How does a small protein hold on to a surface where oily side chains lie among charged ones? It must shield the first kind from water while leaving the second with water or a partner. That is the problem posed to a 73-residue minibinder by the hydrogenase maturation factor HypA from Betaproteobacteria.

The target sequence is: MHELSLAENVIRIVESAAQRAKAQRVSRVRLAIGALAHVDADTLQFCCTLAARQTLLAEAQFEIEQTPGRAHCASCQLDVELNQIGFPCPHCGGFELQVIAGEEMQVLEITVA

The starting binder is: QKELEKKVKEKLTPENPGAFIAKILIRIALSVKSREEFLEITNELRKVMEKFSDDEEEKEYNKLVVEVLAPLL

The two are predicted to dock like this:
């Protein structure tokens, strides 16, 4: 499951950063997830809470925000916003779309205690 | 934790359809107060996997690891 593997990666990244900062626990993690990343945000949040058990993040709040997707439409020769994979170009209804942004996950902020 | 990891490896074929599943399940097992709590949490995970995963090997591996860990609690 994509969300579970992402959650484990989040925990590893945040724990490494918290250890370098010599923090004893993490209280909050802010994540950005692209609209085109094939990731359900509520599922990702649940998976993060499971993956965080027995780590520095065991009591952390995971806050997930979505970033817009962008794609180039070959038919329109325009860059358009897409918020769901498989949807047509909002300007022309065509499917000749090349994703240019919105497929990534990023840790935005870590709050330590 | 290392003892639980060893027991998981001893009881399961070393096919790892998600490098992280056993790690997460072991951490759940270490954090709960009872077998009953473990099964409640892992049942919620199972439901999420059935809804959002299309990887049948991943679902089977999750089930097998739960079956190895639950009796140890």
């Amino acid at each position: 499951m994509h969300e579970l593997s992402l959650a484990e990666n989040v925990i590893r990244i945040v724990e490494s950063a918290a250890q370098r900062a010599k923090a004893q626990r993490v209280s909050r993690v802010r994540l950005a997830i692209g609209a085109l990343a094939h990731v359900d945000a509520d599922t990702l949040q649940f998976c993060c809470t499971l993956a965080a058990r027995q780590t520095l993040l065991a009591e952390a709040q995971f806050e997930i925000e979505q970033t817009p997707g962008r794609a180039h439409c070959a038919s329109c020769q325009l860059d358009v916003e897409l918020n769901q994979i498989g949807f047509p170009c909002p300007h022309c209804g065509g499917f000749e779309l090349q994703v240019i942004a919105g497929e990534e996950m990023q840790v935005l902020e870590i709050t330590v205690a | 934790q290392k003892e639980l990891e060893k027991k998981v490896k001893e009881k399961l074929t070393p096919e790892n359809p998600g490098a992280f599943i056993a790690k997460i399940l072991i951490r759940i097992a270490l954090s709960v107060k009872s077998r009953e709590e473990f099964l409640e949490i892992t049942n919620e995970l199972r439901k999420v996997m059935e809804k959002f995963s299309d990887d049948e090997e991943e679902k089977e591996y999750n089930k097998l690891v739960v079956e190895v860990l639950a009796p140890l609690l």

All structures and binding effects here are modelled and scored by computer, not measured. At the start, Phe20, Ile24 and Ile28 on the binder's first helix cover a patch including target Leu4 and Leu50, while its second helix meets target Met1 and Phe46. Each candidate is compared with its parent, the best design so far, and its edits are dropped unless it improves on that parent.

What happens with I41V/E44Y, both in the second helix? The candidate scores far below the parent. Binder Ile41 only grazes target Leu50 and Arg53, while Glu44 rests against target Phe46. With the edits, the binder cannot be placed reliably, and the effect of the smaller valine cannot be separated from that of the added ring.

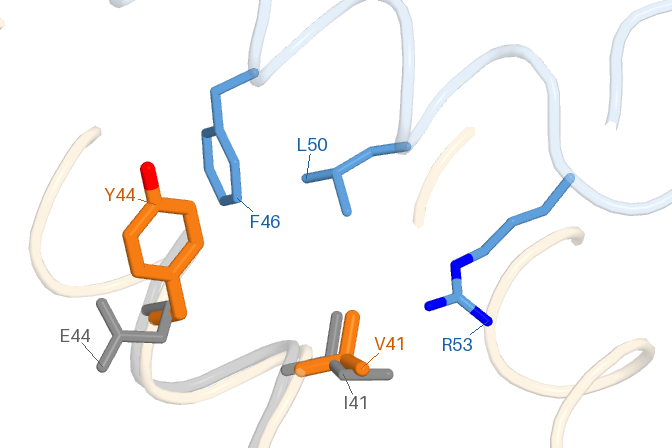
I41V/E44Y near target Phe46, Leu50 and Arg53, with old side chains gray, new ones orange and target residues blue. These views use one predicted model apiece and draw its polar contacts as dashes; the text counts only contacts that most of the models share.

How does I21L/L30F/M49Q fare? It is predicted to bind worse. The original residues touch target Leu4, Gln54 and Met1, respectively, and the new arrangement is uncertain. A polar glutamine may be a poor neighbor for that methionine, though the other edits could contribute.

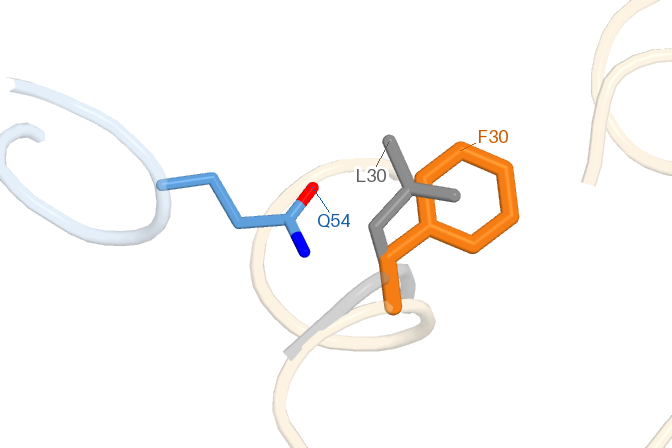
L30F beside target Gln54.

And L45H/M49L, along the second helix? The predicted effect is strongly negative. Binder Leu45 lies against target Phe46 and Leu50, and Met49 against target Met1. No dependable complex emerges, plausibly because polar histidine is costly to bury in so oily a patch.

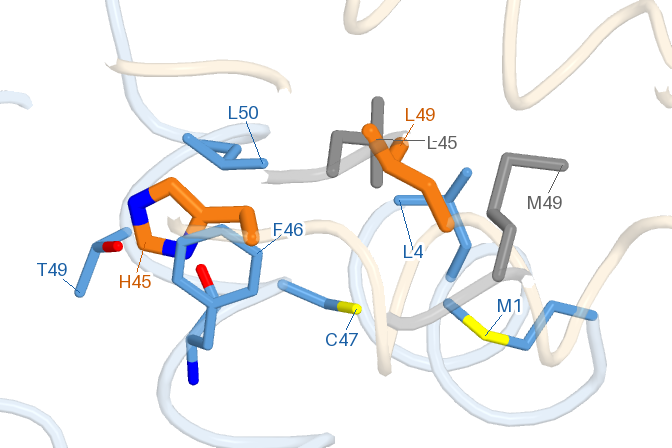
L45H/M49L among target Met1, Leu4, Phe46 and Leu50.

What does F20G/I24V do to the first helix? This candidate is inferior by the score. Binder Phe20 covers target Leu4, Ser5 and Glu8, and Ile24 touches target Leu4, Leu50 and Ala51. The new contacts are unresolved, but glycine removes a whole ring and tends to loosen helices, which makes it a reasonable suspect.

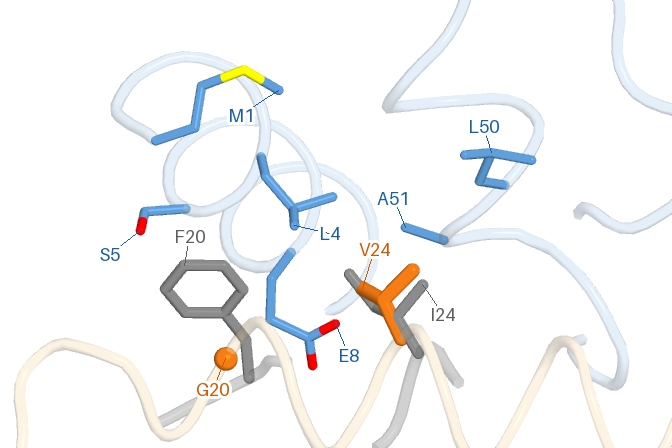
F20G/I24V facing target Leu4, Ser5, Glu8, Leu50 and Ala51.

Where does R27Y/I28L/E44D land? It scores far below the parent. Binder Arg27 forms a salt bridge with target Glu8 and a hydrogen bond to the backbone of target Ala51. Tyrosine cannot supply that charge, which may explain why no convincing placement is found, although the other edits also alter residues touching target Leu50, Arg53 and Phe46.

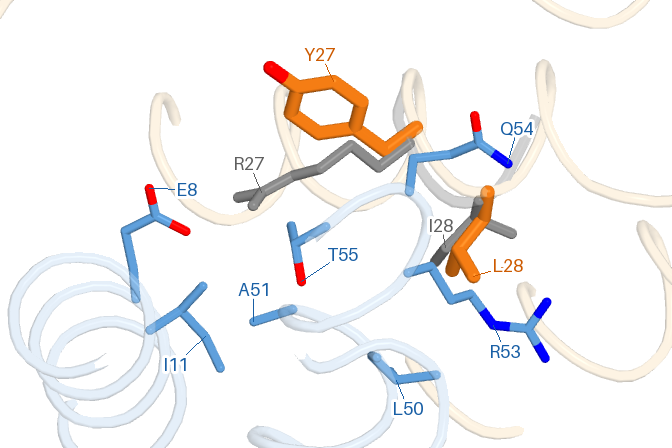
R27Y/I28L near target Glu8, Leu50, Ala51 and Arg53.

What about L4P/I24V/N62F, spread along the chain? It is predicted to bind better and becomes the parent. Binder Leu4 has no lasting contact, but Pro4 rests on target Val112, and their backbones share a hydrogen bond. Val24 keeps isoleucine's partners, and position 62 stays off the interface.

The binder also shifts. Its Glu3 reaches target Arg25 and Ser27, and the stretch that follows pairs, backbone to backbone, with the target strand through Met105, Val107 and Leu108. Proline's rigidity may encourage this arrangement, but none of these edits is tested alone.

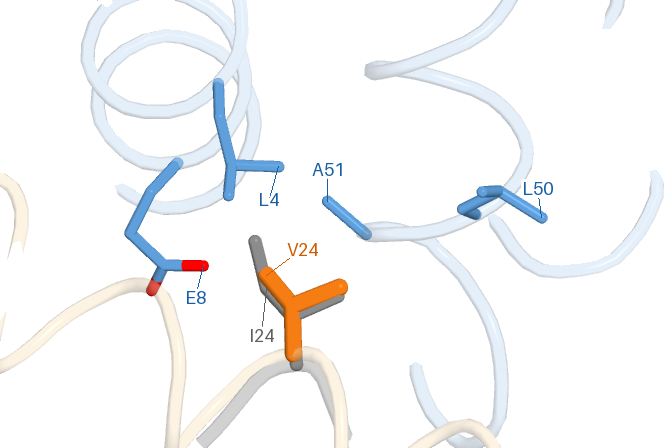
I24V among target Leu4, Glu8, Leu50 and Ala51.

What follows from P4M/E10T/S31H? The predicted effect is heavily negative. Besides Pro4's hold on target Val112, the parent has Glu10 against target Ile13 and backbone-bonded to Val107, and Ser31 hydrogen-bonded to target Arg53. All these sites change together, and the resulting complex is too uncertain to show which matters.

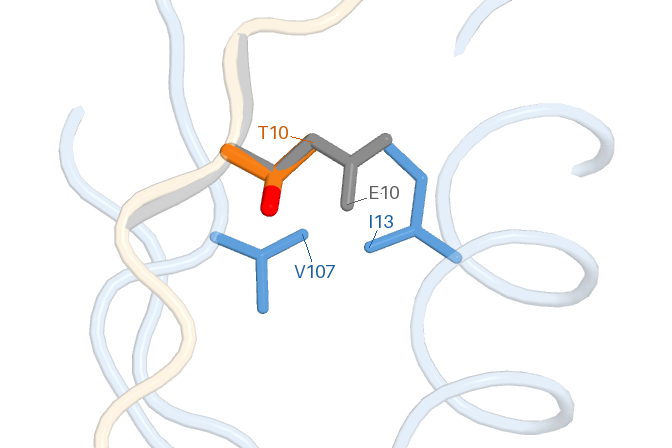
E10T beside target Ile13 and Val107.

Does P17W, in the loop before the first helix, make a difference? It scores far below the parent. Binder Pro17 has no regular partner on the target, so lost contacts do not explain the result. The tryptophan version has no trustworthy placement, perhaps because the loop cannot accommodate its bulk.

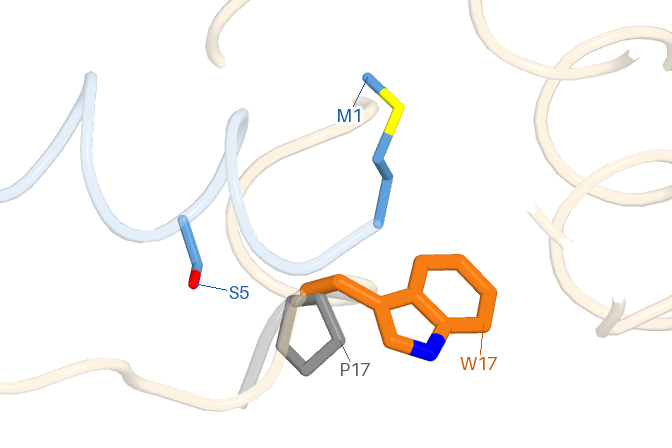
P17W near target Met1 and Ser5.

How do the isoleucines of V8I/L12I compare? The candidate scores about level with the parent, which stays. Both positions keep their backbone bonds, to target Leu108 and Met105. Binder Ile8 trades target Glu109 for Ala17, and Ile12 trades target Asn9 for Val107, suggesting that similar oily side chains serve equally here.

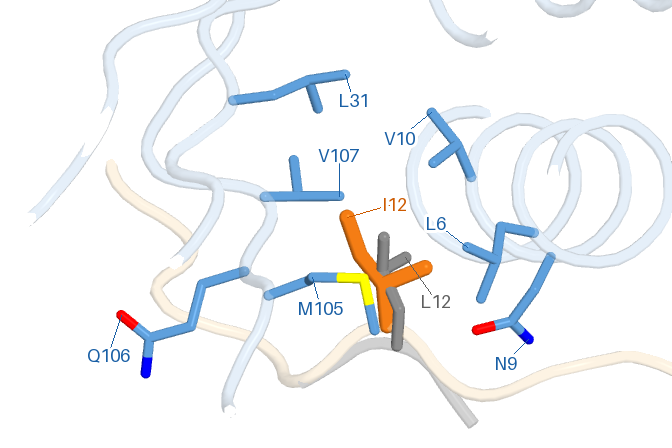
L12I among target Leu6, Val10, Met105 and Val107.

What is the effect of E5H/I28F? Binding is predicted to be much worse. Binder Glu5 sits near the like-charged target Glu109 but also forms a salt bridge with target Arg28, while binder Ile28 touches target Leu50 and Arg53. With no reliable new structure, a lost bridge and a crowding ring both remain possible causes.

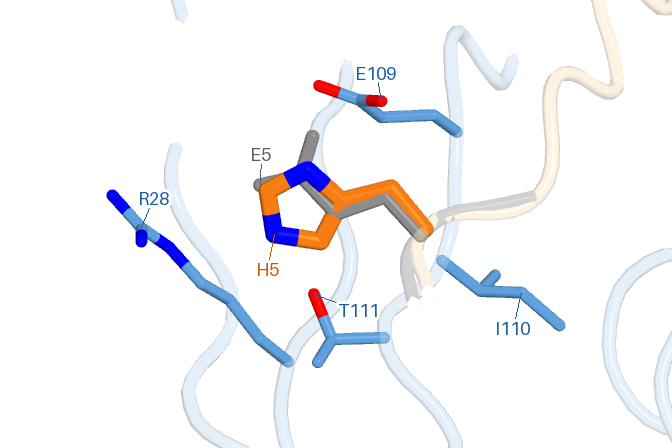
E5H near target Arg28 and Glu109.

And K7R/V32A, which leaves the charge unchanged? It is inferior by the score. Binder Lys7 forms a salt bridge with target Glu109, whereas Arg7 merely brushes it. Position 32 skims target Arg53 either way. The missing bridge may matter, as may contacts lost by binder Arg27 and Ile28.

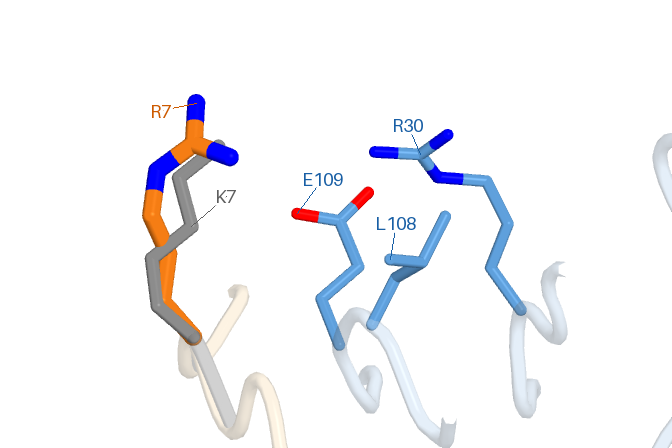
K7R near target Arg30, Leu108 and Glu109.

What comes of E15I/L30P/S31I? It scores far below the parent. Binder Glu15, Leu30 and Ser31 make hydrogen bonds with target Ser5, Gln54 and Arg53, respectively, the first two involving backbone. The candidate's position is unresolved, but proline could distort the first helix, and isoleucine lacks serine's hydroxyl.

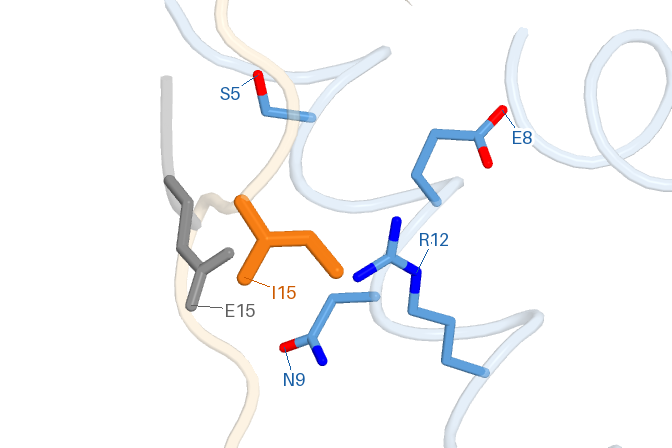
E15I near target Ser5, Glu8, Asn9 and Arg12.

Does the shorter side chain of L12V matter? The predicted effect is roughly neutral, and the parent stays. Like leucine, binder Val12 touches target Leu6, Asn9, Val10, Met105 and Gln106 and keeps the backbone bond to Met105. A smaller branched residue apparently suffices.

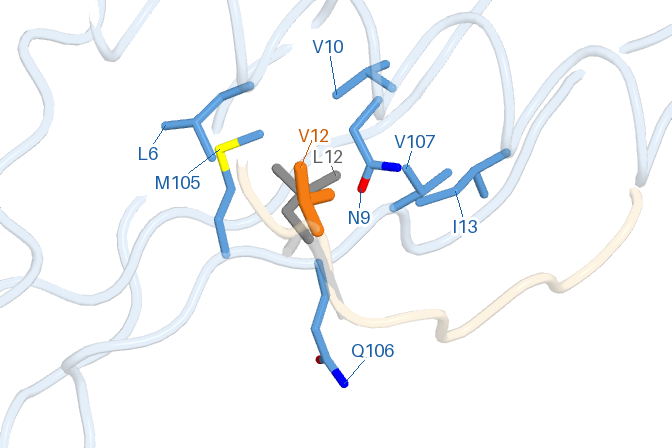
L12V among target Leu6, Asn9, Val10 and Met105.

What does K9F do within the binder's strand? It is predicted to bind far worse. Binder Lys9 pairs with target Val107 and Leu108 through backbone atoms, which phenylalanine also has. Those contacts therefore do not explain why the candidate finds no clear position.

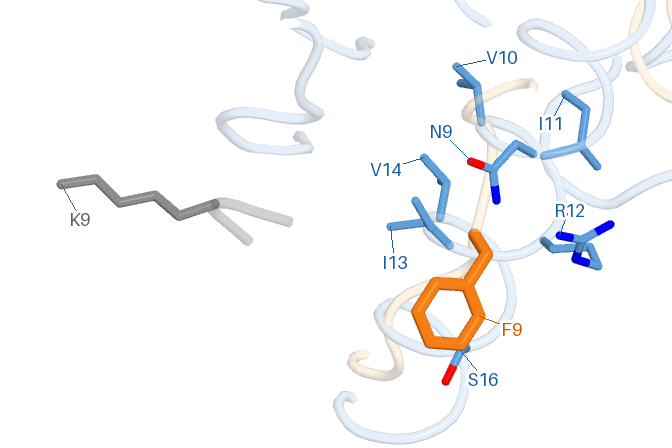
K9F near target Asn9, Arg12, Ile13 and Ser16.

How does V8A/K11G/P14G turn out? It scores below the parent. Binder Val8 lies against target Val107, Glu109 and Ile110, Pro14 touches target Leu6, and Lys11 makes only glancing contact. None of the replacements holds a contact, and the binder shifts, losing the bonds of its Glu3 and Pro4. Less packing and more flexibility probably release this segment.

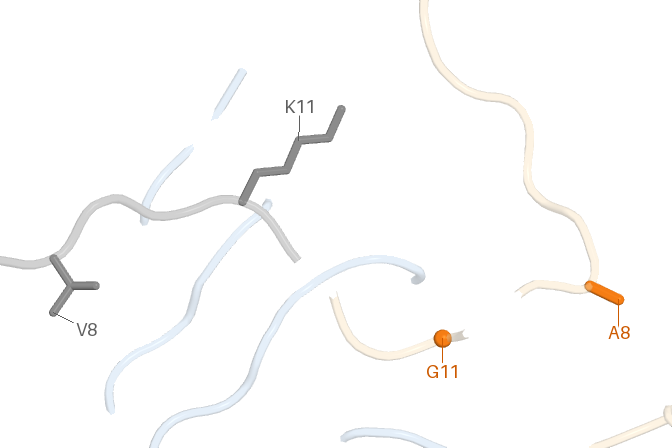
V8A/K11G, with the parent overlaid on the candidate's position.

What about the more hydrophobic E3L/L12F/V24F? The predicted effect is negative. Binder Phe12 newly reaches target Ile33, Leu44 and Val107, and Phe24 adds target Glu8 and Cys47. However, binder Leu3 gives up the salt bridge to target Arg25 and the hydrogen bond to Ser27. Those losses may outweigh the extra packing, or the rings may fit awkwardly.

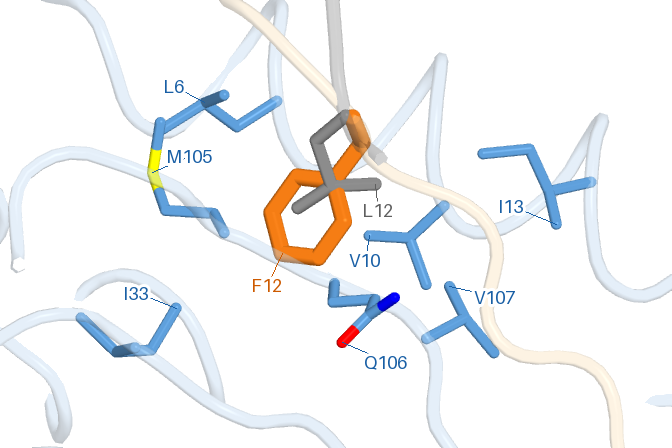
L12F among target Leu6, Val10, Ile33 and Val107.

What happens when F52K swaps a ring for a charge? The candidate is superior by the score and becomes the parent. Phe52, on the binder's second helix, rests on target Asp40 and Thr43. Lys52 keeps Thr43, adds target Met1, and forms salt bridges with target Glu3 and Asp40. A positive charge seems to suit this acidic corner.

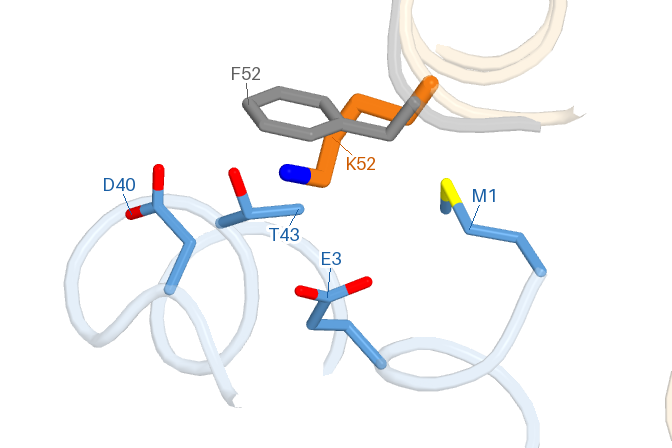
F52K among target Met1, Glu3, Asp40 and Thr43.

How does P17G/M49F compare? It scores above the parent and is kept. Binder Met49 touches target Met1, while Phe49 reaches both Met1 and Leu4, plausibly filling the oily patch more fully. Gly17, like proline, has no lasting contact, but it could help through the loop's shape, so neither edit earns sole credit. Binder Lys52 loses its bridge to target Asp40 while retaining the one to Glu3.

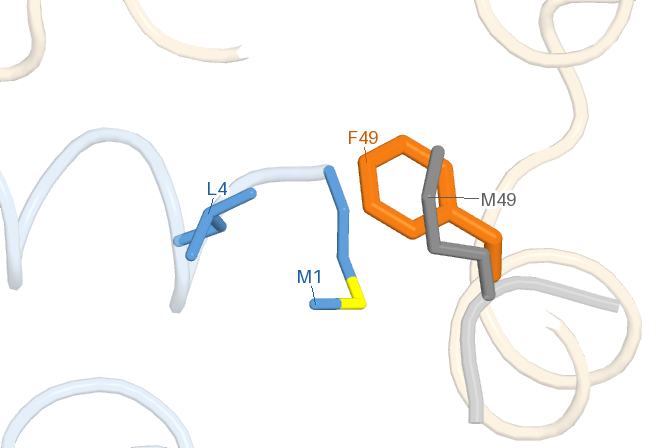
M49F beside target Met1 and Leu4.

This last candidate is the best overall. It carries L4P/P17G/I24V/M49F/F52K/N62F, has a confidently modelled interface, and is predicted to bind far better than the start.

Its sequence is: QKEPEKKVKEKLTPENGGAFIAKVLIRIALSVKSREEFLEITNELRKVFEKKSDDEEEKEYFKLVVEVLAPLL

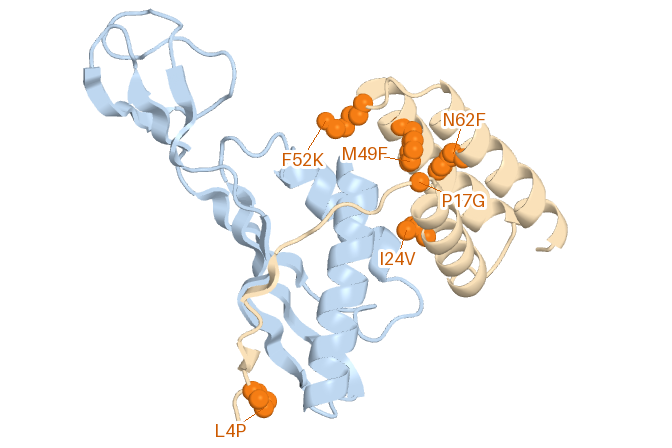
The final complex, with the target pale blue, the binder pale orange and side chains that differ from the start as orange spheres.

So what does HypA want from a binder? The predictions favor an extended segment paired with the target strand from Met105 to Val112. On the binder, that segment has an acidic Glu3 facing target Arg25, proline at position 4, and branched oily residues at 8 and 12, where close relatives are tolerated.

They also favor hydrophobic helix faces, with binder Phe20, Val24, Leu45 and Phe49 covering target Met1, Leu4 and Leu50. Around these, the positive charges of binder Arg27 and Lys52 meet target Glu8 and Glu3, and the small polar Ser31 bonds to target Arg53.

The clearest things to avoid are phenylalanine at binder position 9 and tryptophan at 17. Less certainly, since the edits come in groups, the predictions disfavor polar residues in the oily patch, proline within the first helix, stripping side chains from the extended segment, and trading salt bridges for hydrophobic bulk.